# Substitutions in an antibody Fv against a Pseudonocardia DUF4440 protein

Target, a DUF4440 domain-containing protein from unclassified Pseudonocardia (possibly one domain of it): MVMNPTLADPSPGAALIHALAGADRDAARGLLAPDLVFRALLPPLVVELDDRERVLDLLAGWFPPGGVEELEEVGSGTVLDRHRVSYRVRWHDAAGDRFVFEQQAYYDVGDAGITWMHLLCTGHRSLPEKGER

Starting Fv: VH: QVQLQQSGADLVRPGASVKLSCTASGFFYYLDFMHWVKQRPEQGLEWIGRINLDYGRTKYAPKFQDKATLTADTSSNTAYLQLSSLTSEDTAVYYCGRPYYDGSWGQGTTLTVSS VL: DIVMTQSQKLMSTSVGDRVSITCKASQIVRSKLAWYQQKPGQSPKPLIYLGFLRLTGVPDRFTGSGSGTDFTLTINNVQSDDLADYFCLQEFSTPLTFGAGTKLELK

Predicted starting complex, target first:
């Protein structure tokens, strides 16, 4: 899946997710402050990081090598003074098994990019083969 | 916490078949894959394959394609590993597990194949 | 198949030492690497997920580092309870593959 710039006026959160889905680590790095405060709840992990490269390792590792079938931005906006983004990703692994996950994130933006992010993830759920069931 | 309980140790003769079980219990909303692993001291840990517990799809390591059959009973949250045409090379401890999720493993089932 | 190489089969150490166990993948695994501890007669116990993330309940003296193809498990201030076999596992592609293991023992 490739981001369509003419359809997207991406917030930094949306831009980050499109960069990760396209395996563009340099673009994703450019959206994160070097010392951002990051927290996530991922099954089964509680994650707290303050190093951009570790955040990139985590987020890029969540996208598998088989490829993204569909990236759906479910919503974006603000809650009080926080930015938010939520998205759903359908993907397949190299063996052809299909999966979906959904994440929601709240974040702040400063001069050097995203400075604070809290993220929740559903975990990866299996899907039937297309046309099956 | 997901808990994985495996069937007890088994002693079988060469040429027979055996079916090992792994039952998931405890708190969980979703259990996608159950993986099976063989462990021998001289060969280390070997991934046998996985089964999707919802859809029944299986994937096997090539080495085990003609040796192992993975099945599941979703009503009882139980996965099965059937091993056929047993030889002494099948003597091992067999684990079921969830390496992608929480890394939990069953306690292992010792299979001994002996004349 | 992705080959996982743990070149150190056996490491001798003393309580209080710092130990580093290495694992090398034959191709890039995008940090989809786990570390497991196994004691005799027990099933593998997960320690590290995604190359560096400690699972809940794992002491902070265990740390994972590295990326791509070269990964390290470091145990600071080794305790007698840490004497075990340690395996890496790549979860990047099927078949899933394990390192041959590194046994940690007392001098």
């Amino acid at each position: 899946m490739v981001m369509n710039p003419t359809l997207a006026d991406p917030s930094p959160g949306a831009a980050l997710i499109h960069a990760l889905a396209g395996a563009d680590r340099d673009a994703a790095r450019g959206l994160l402050a070097p010392d951002l405060v990051f927290r996530a709840l991922l099954p089964p992990l509680v994650v707290e990081l303050d190093d951009r490269e570790r955040v990139l390792d985590l987020l890029a590792g969540w996208f598998p090598p088989g490829g993204v079938e569909e990236l759906e931005e479910v919503g974006s906006g603000t809650v009080l003074d926080r930015h938010r983004v939520s998205y759903r990703v359908r993907w397949h692994d190299a063996a052809g098994d299909r999966f979906v996950f959904e994440q929601q994130a709240y974040y702040d933006v400063g001069d050097a990019g995203i400075t604070w992010m809290h993220l929740l993830c559903t975990g990866h759920r299996s899907l039937p083969e297309k046309g099956e069931r | 916490q997901v808990q994985l309980q495996q069937s007890g140790a088994d002693l079988v003769r060469p040429g027979a078949s055996v079916k090992l079980s792994c039952t998931a219990s405890g708190f969980f909303y979703y259990l996608d894959f159950m993986h099976w692993v063989k462990q021998r001291p001289e060969q280390g840990l070997e991934w046998i394959g996985r089964i999707n517990l919802d859809y029944g799809r299986t994937k096997y390591a090539p080495k085990f394609q003609d040796k192992a059959t993975l099945t599941a009973d979703t009503s009882s949250n139980t996965a099965y590993l059937q091993l056929s045409s047993l030889t002494s090379e099948d003597t091992a401890v067999y684990y079921c597990g969830r390496p992608y999720y929480d890394g939990s493993w069953g306690q292992g089932t010792t299979l001994t194949v002996s004349s | 198949d992705i080959v996982m190489t743990q070149s150190q089969k056996l490491m001798s150490t003393s309580v209080g030492d710092r130990v580093s166990i290495t694992c090398k993948a034959s191709q890039i695994v995008r940090s989809k690497l786990a570390w497991y501890q196994q004691k005799p007669g027990q099933s593998p116990k997960p320690l590290i997920y995604l190359g560096f993330l400690r699972l809940t309940g794992v002491p902070d003296r265990f740390t994972g580092s590295g990326s791509g193809t070269d990964f390290t498990l470091t145990i600071n201030n080794v305790q007698s309870d840490d004497l075990a076999d340690y395996f890496c596992l790549q979860e990047f592609s099927t078949p899933l593959t394990f390192g041959a293991g590194t046994k940690l023992e007392l001098k």

Binder residues are prefixed HC (heavy chain) or LC (light chain), and unprefixed residues belong to the target. Numbering runs sequentially along each chain and follows no antibody scheme. All structures and binding effects were computed, not measured, and may be mistaken.

The site had two main parts. The LC loops faced a largely hydrophobic strand from L45 to L49, a helical stretch around R54, D57 and G61, and nearby P65. The HC loops faced acidic D93 and D97, aromatic F99, and the loop containing R125 to P128. Each variant was built on the running best, initially the starting Fv, and compared with it.

## 1. LC S31V + LC L53I

With LC S31V + LC L53I introduced, the predicted affinity of the binder for the target rose. In CDR-L1, LC S31 had only grazed D57, whereas valine packed against it. In CDR-L2, LC L53 had rested on L45 and V47, and isoleucine kept the V47 contact in this model.

The branched valine may have fitted the helix surface more snugly, although the effects of the two substitutions were not separated. Both were carried forward.

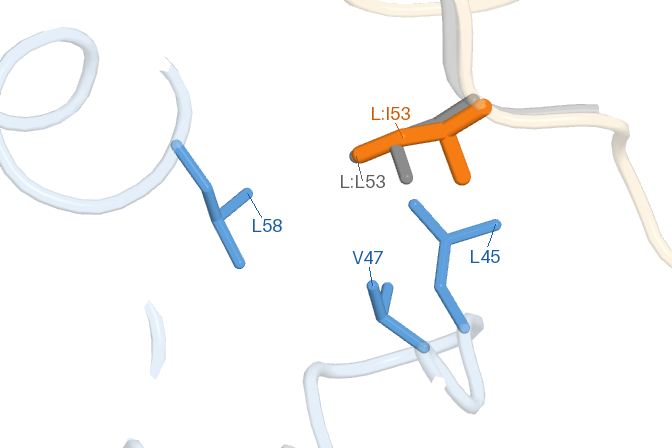
LC L53I beside target L45, V47 and L58, with the old side chain in gray, the new one in orange and target residues in blue. Here and below, any dashes link polar atoms that lie close in one sampled model; the text follows the consensus of the predictions, so the two can differ.

## 2. HC Y55L

The modelled interaction made by the HC Y55L variant lost strength against the running best. The CDR-H2 tyrosine had lain along S126, L127 and P128, while leucine only brushed the last two. A shorter, branched side chain probably could not cover this extended loop as the flat ring had. Tyrosine stayed.

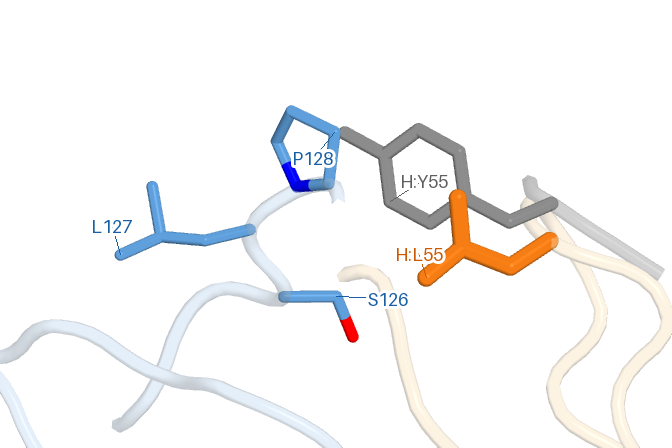
HC Y55L beside target S126, L127 and P128.

## 3. HC Y30W + HC F33L

The model suggested that HC Y30W + HC F33L left affinity for the target about where it was. Both positions lay in CDR-H1. HC W30 leaned on R125 as the tyrosine had, in keeping with the tendency of aromatic rings to lie against arginine. HC L33 retained the phenylalanine's contact with F99 but gave up the one with D97.

The substitutions may each have been neutral, or a gain may have offset a loss. The pair was not adopted.

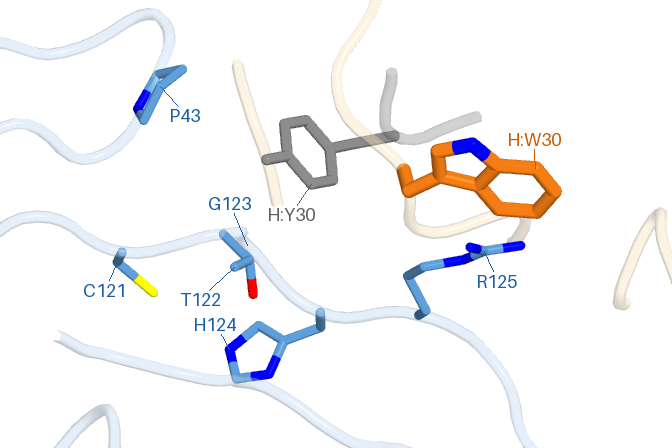
HC Y30W with target P43 and the stretch from C121 to R125.

## 4. HC N52F + LC F52S

The HC N52F + LC F52S variant lost a great deal of predicted affinity. In the running best, HC N52 in CDR-H2 hydrogen-bonded to S126, and LC F52 in CDR-L2 nestled among L49, R54 and D57. The variant could not be placed reliably on the target, so its contacts were unknown.

A phenylalanine side chain cannot supply asparagine's hydrogen bond, and serine cannot fill the space of a ring. Either change could have caused the drop, and both were discarded.

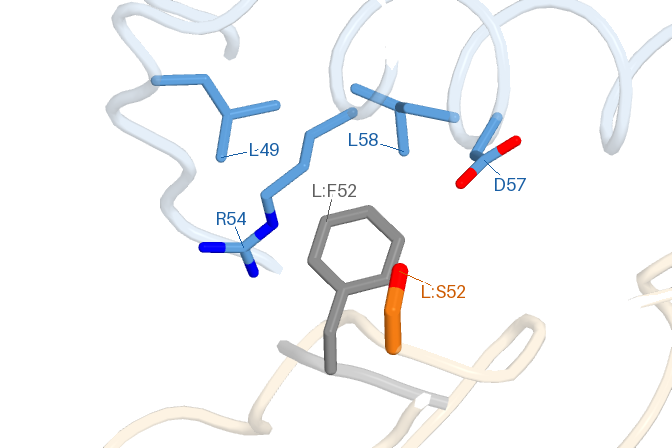
LC F52S with target L49, R54, D57 and L58.

## 5. HC Y55M + LC K32H

The HC Y55M + LC K32H variant's computed binding roughly matched that of the running best. HC M55 preserved the contacts with S126, L127 and P128. In CDR-L1, LC H32 still touched G61 but lacked the lysine's hydrogen bond to its backbone. Elsewhere, HC R57 lost its hydrogen bond to the L127 backbone.

Set beside the leucine result, this hinted that reach along the loop mattered more than aromaticity at HC 55, though methionine was not tested alone. The running best was unchanged.

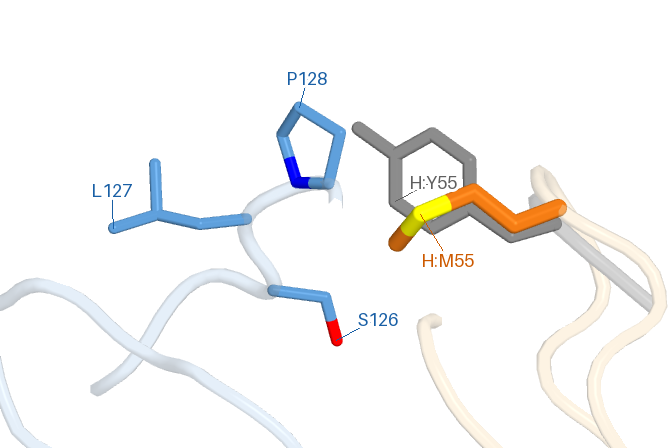
HC Y55M alongside target S126, L127 and P128.

## 6. HC Y30W + LC V31S

Placing HC Y30W + LC V31S in the binder weakened predicted binding to the target. Tryptophan at HC 30 again kept the R125 contact, while the return to serine at LC 31 left only a glancing contact with D57.

The lost valine packing was the likelier cause, since variant 1 had improved with the opposite substitution and variant 3 had held level with the tryptophan. This pair was set aside.

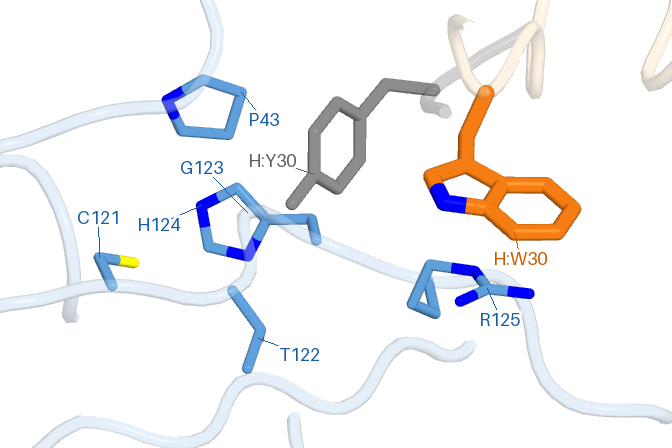
HC Y30W near target P43, T122, H124 and R125.

## 7. HC Y30W + LC K32R

With HC Y30W + LC K32R introduced, computed affinity for the target rose. HC W30 lay against R125, as the tyrosine had. LC R32 kept the hydrogen bond to the G61 backbone, and its packing shifted from G61 to P64.

Arginine's long side chain ends in a flat group that can donate hydrogen bonds while resting on a neighbour, which may have suited this spot. The earlier tryptophan variants had brought no gain, pointing toward the arginine, but a joint effect remained possible. Both substitutions entered the running best.

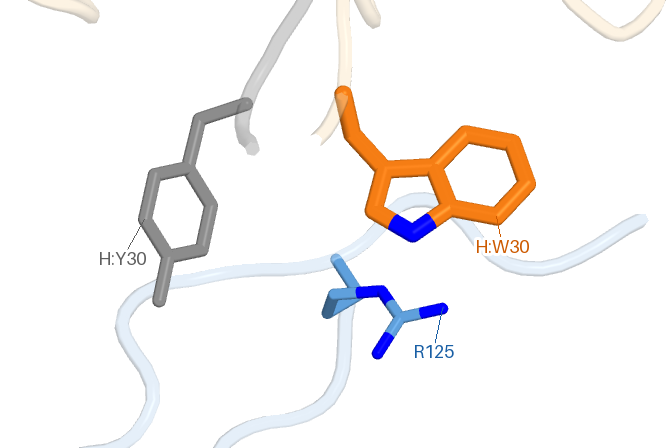
HC Y30W at target R125, with the old binder superimposed on the new pose.

## 8. HC D32Y + LC F52P

The predicted interaction made by the HC D32Y + LC F52P variant was far weaker than that of the running best. HC D32 in CDR-H1 had hydrogen-bonded to the S126 backbone, and LC F52 had covered L49, R54, D57 and L58. No trustworthy arrangement of the new complex emerged.

Tyrosine may have been too bulky for the aspartate's place, while proline removed the aromatic surface and could have distorted CDR-L2. Neither was kept.

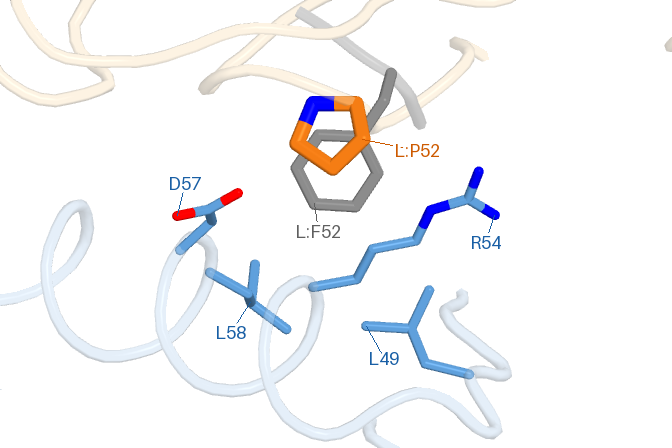
LC F52P with target L49, R54, D57 and L58.

## 9. HC F33N + HC N52F

The model suggested that HC F33N + HC N52F left affinity much lower than before. HC F33 had sat against D97 and F99, and HC N52 had hydrogen-bonded to S126. The variant's position on the target was too uncertain for new contacts to be read.

The exchange put a polar group where a ring had packed and a ring where a polar group had bonded, plausibly mismatching both sites. HC N52F had now featured in two steep losses, although never alone. The running best stood.

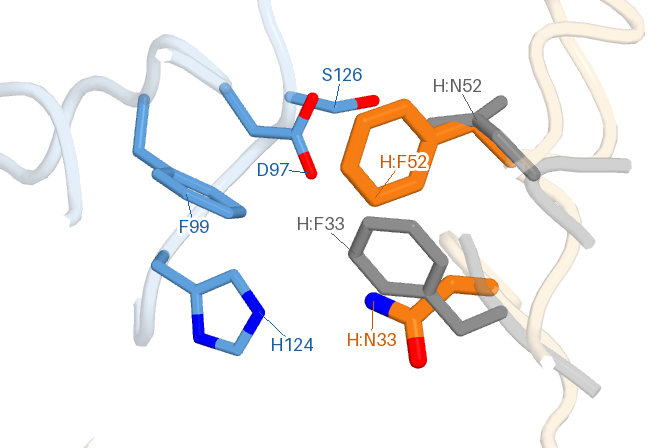
HC N52F and HC F33N with target D97, F99, H124 and S126.

## 10. HC N52D + LC V31S

The HC N52D + LC V31S variant lost predicted affinity. HC D52 maintained the hydrogen bond to S126, but LC S31 again scarcely reached D57. Charge pairing also shifted: HC D32 and HC D54 gained salt bridges to R125, with HC D32 also packing against it, while HC R57 lost its bridge to D97.

The new salt bridges apparently did not make up for the losses. The result echoed variant 6 in favoring valine at LC 31, though the added aspartate may have contributed. Neither substitution was retained.

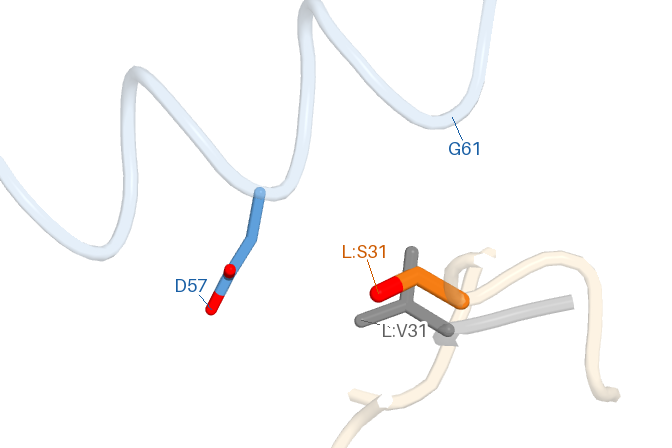
LC V31S beside target D57 and G61.

## 11. LC E91D

The LC E91D variant's modelled binding outperformed that of the running best. Neither glutamate nor aspartate at this CDR-L3 position made a persistent contact with the target, so the contacts did not explain the gain. Shortening the side chain while keeping its charge might have helped neighbouring loops settle. The substitution was carried forward.

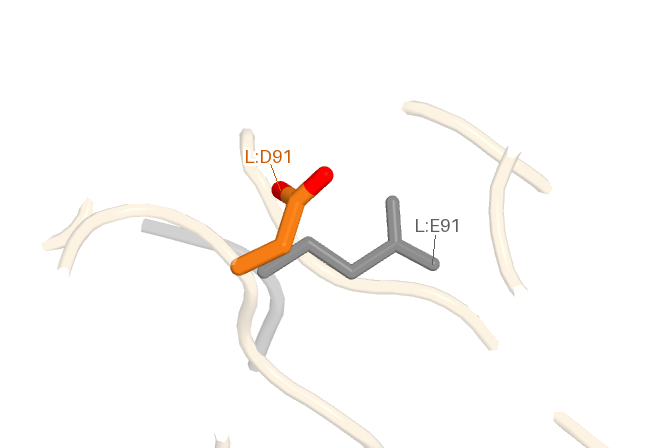
LC E91D, with no target residue near enough to be drawn.

## 12. HC R50Q + LC I53L

Placing HC R50Q + LC I53L in the binder sharply weakened computed binding. HC R50 in CDR-H2 had formed salt bridges with D93 and D97, whereas glutamine merely skimmed D97. LC I53 had contacted L45, V47 and L58 in the running best, but leucine reached only V47, and LC L50 also lost touch with L45.

Removing a positive charge from the acidic patch was probably costly, and looser hydrophobic packing may have added to the damage. Both substitutions were dropped.

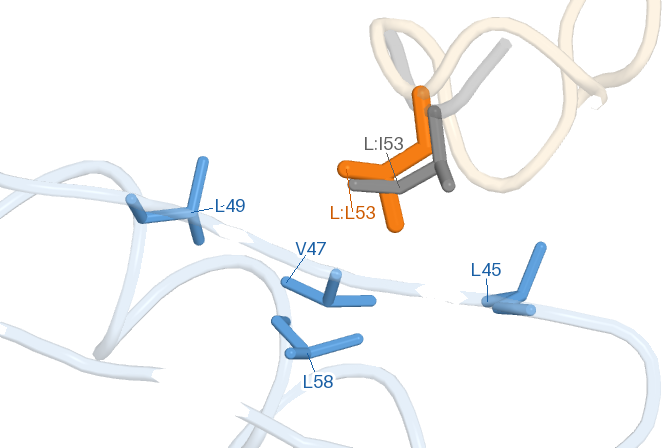
LC I53L among target L45, V47, L49 and L58.

## 13. HC L31E + HC D32N

With HC L31E + HC D32N introduced into CDR-H1, predicted affinity fell. HC L31 had made no lasting target contact, while glutamate touched F99 and formed a backbone-to-backbone hydrogen bond with H124. HC F28 gained a backbone hydrogen bond to R125, and HC Y29 met P43 and P44. However, HC N32 lost the aspartate's hydrogen bond to the S126 backbone and most of its packing there, and LC L50 and LC I53 both came away from L45.

The hold on S126 and L45 seemed to matter more than the added contacts. The variant was not adopted.

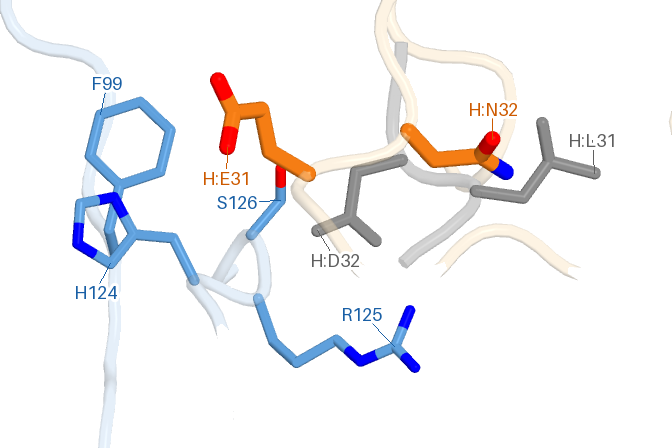
HC D32N and HC L31E with target F99, H124, R125 and S126.

## 14. HC F27H

The modelled interaction made by the HC F27H variant kept about the strength of the running best. Neither side chain at this CDR-H1 position engaged the target consistently, which probably explained why a more polar ring was tolerated. Phenylalanine remained.

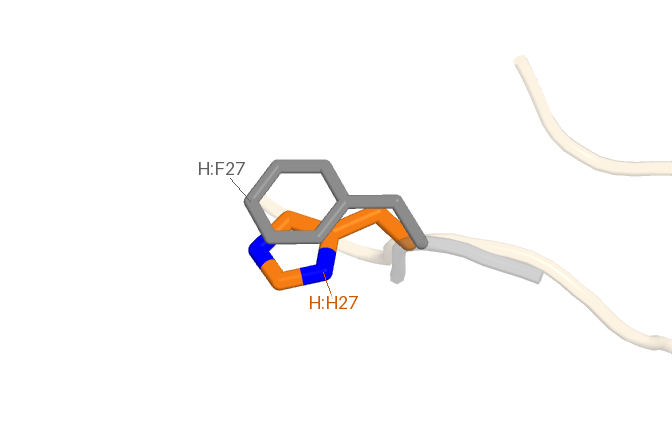
HC F27H, with no target residue close enough to appear.

## 15. HC R50N + LC L50S

The model suggested that HC R50N + LC L50S left affinity far lower than before. HC R50 had paired with D93 and D97, and LC L50 in CDR-L2 had rested on L45. Neither replacement held a stable contact with the target. HC K59 picked up a salt bridge to D97, which was evidently not enough to compensate.

As in variant 12, charge pairing and L45 packing were lost together, so their shares could not be separated. The running best was retained.

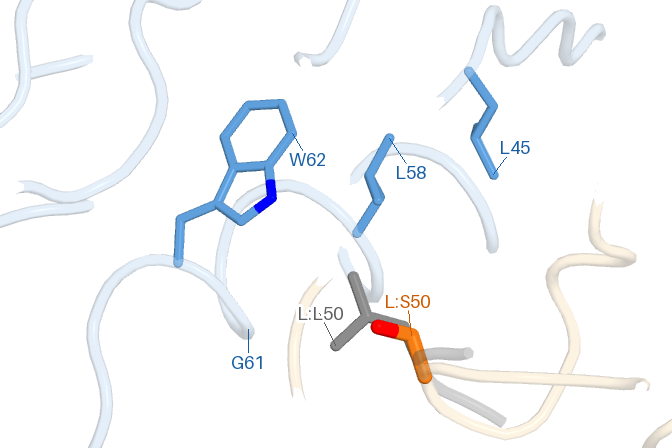
LC L50S with target L45, L58, G61 and W62.

## The overall best design

Variant 11 was the overall best, carrying HC Y30W + LC S31V + LC K32R + LC L53I + LC E91D. Its predicted binding was far better than that of the starting Fv, and its interface was modelled with moderate confidence.

Final Fv: VH: QVQLQQSGADLVRPGASVKLSCTASGFFYWLDFMHWVKQRPEQGLEWIGRINLDYGRTKYAPKFQDKATLTADTSSNTAYLQLSSLTSEDTAVYYCGRPYYDGSWGQGTTLTVSS VL: DIVMTQSQKLMSTSVGDRVSITCKASQIVRVRLAWYQQKPGQSPKPLIYLGFIRLTGVPDRFTGSGSGTDFTLTINNVQSDDLADYFCLQDFSTPLTFGAGTKLELK

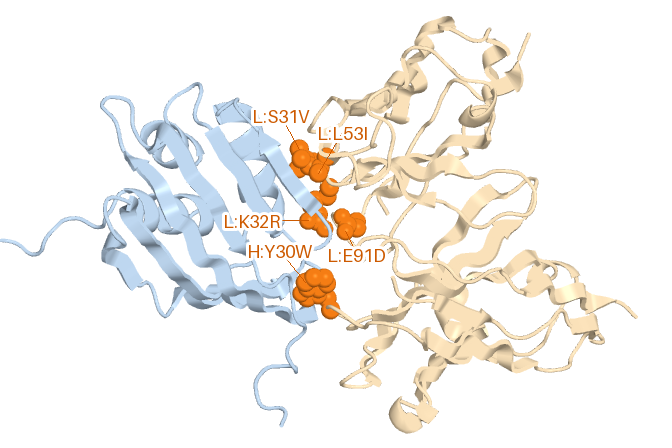
The whole final complex, with the target in pale blue, the binder in pale orange and side chains that differ from the start as orange spheres.

## What the predictions favored

On the HC side, the predictions favored arginine at HC 50 against D93 and D97, and small hydrogen-bonding residues facing S126, namely HC D32 and HC N52. They also favored an aromatic ring at HC 30 against R125, and a side chain at HC 55 able to span S126 to P128, such as tyrosine or possibly methionine.

On the LC side, they favored hydrophobic cover of the strand and helix: LC L50 on L45, LC F52 between L49 and the helix, LC I53 on L45, V47 and L58, and LC V31 against D57. The best design also had arginine at LC 32 bonding to the G61 backbone, and aspartate at LC 91, whose benefit was isolated but unexplained.

The predictions argued against leucine at HC 55. On the less direct evidence of paired substitutions, they also argued against neutralizing HC R50 or HC D32, putting bulky rings at HC 32 or HC 52, using serine at LC 31 or LC 50, and removing the ring of LC F52.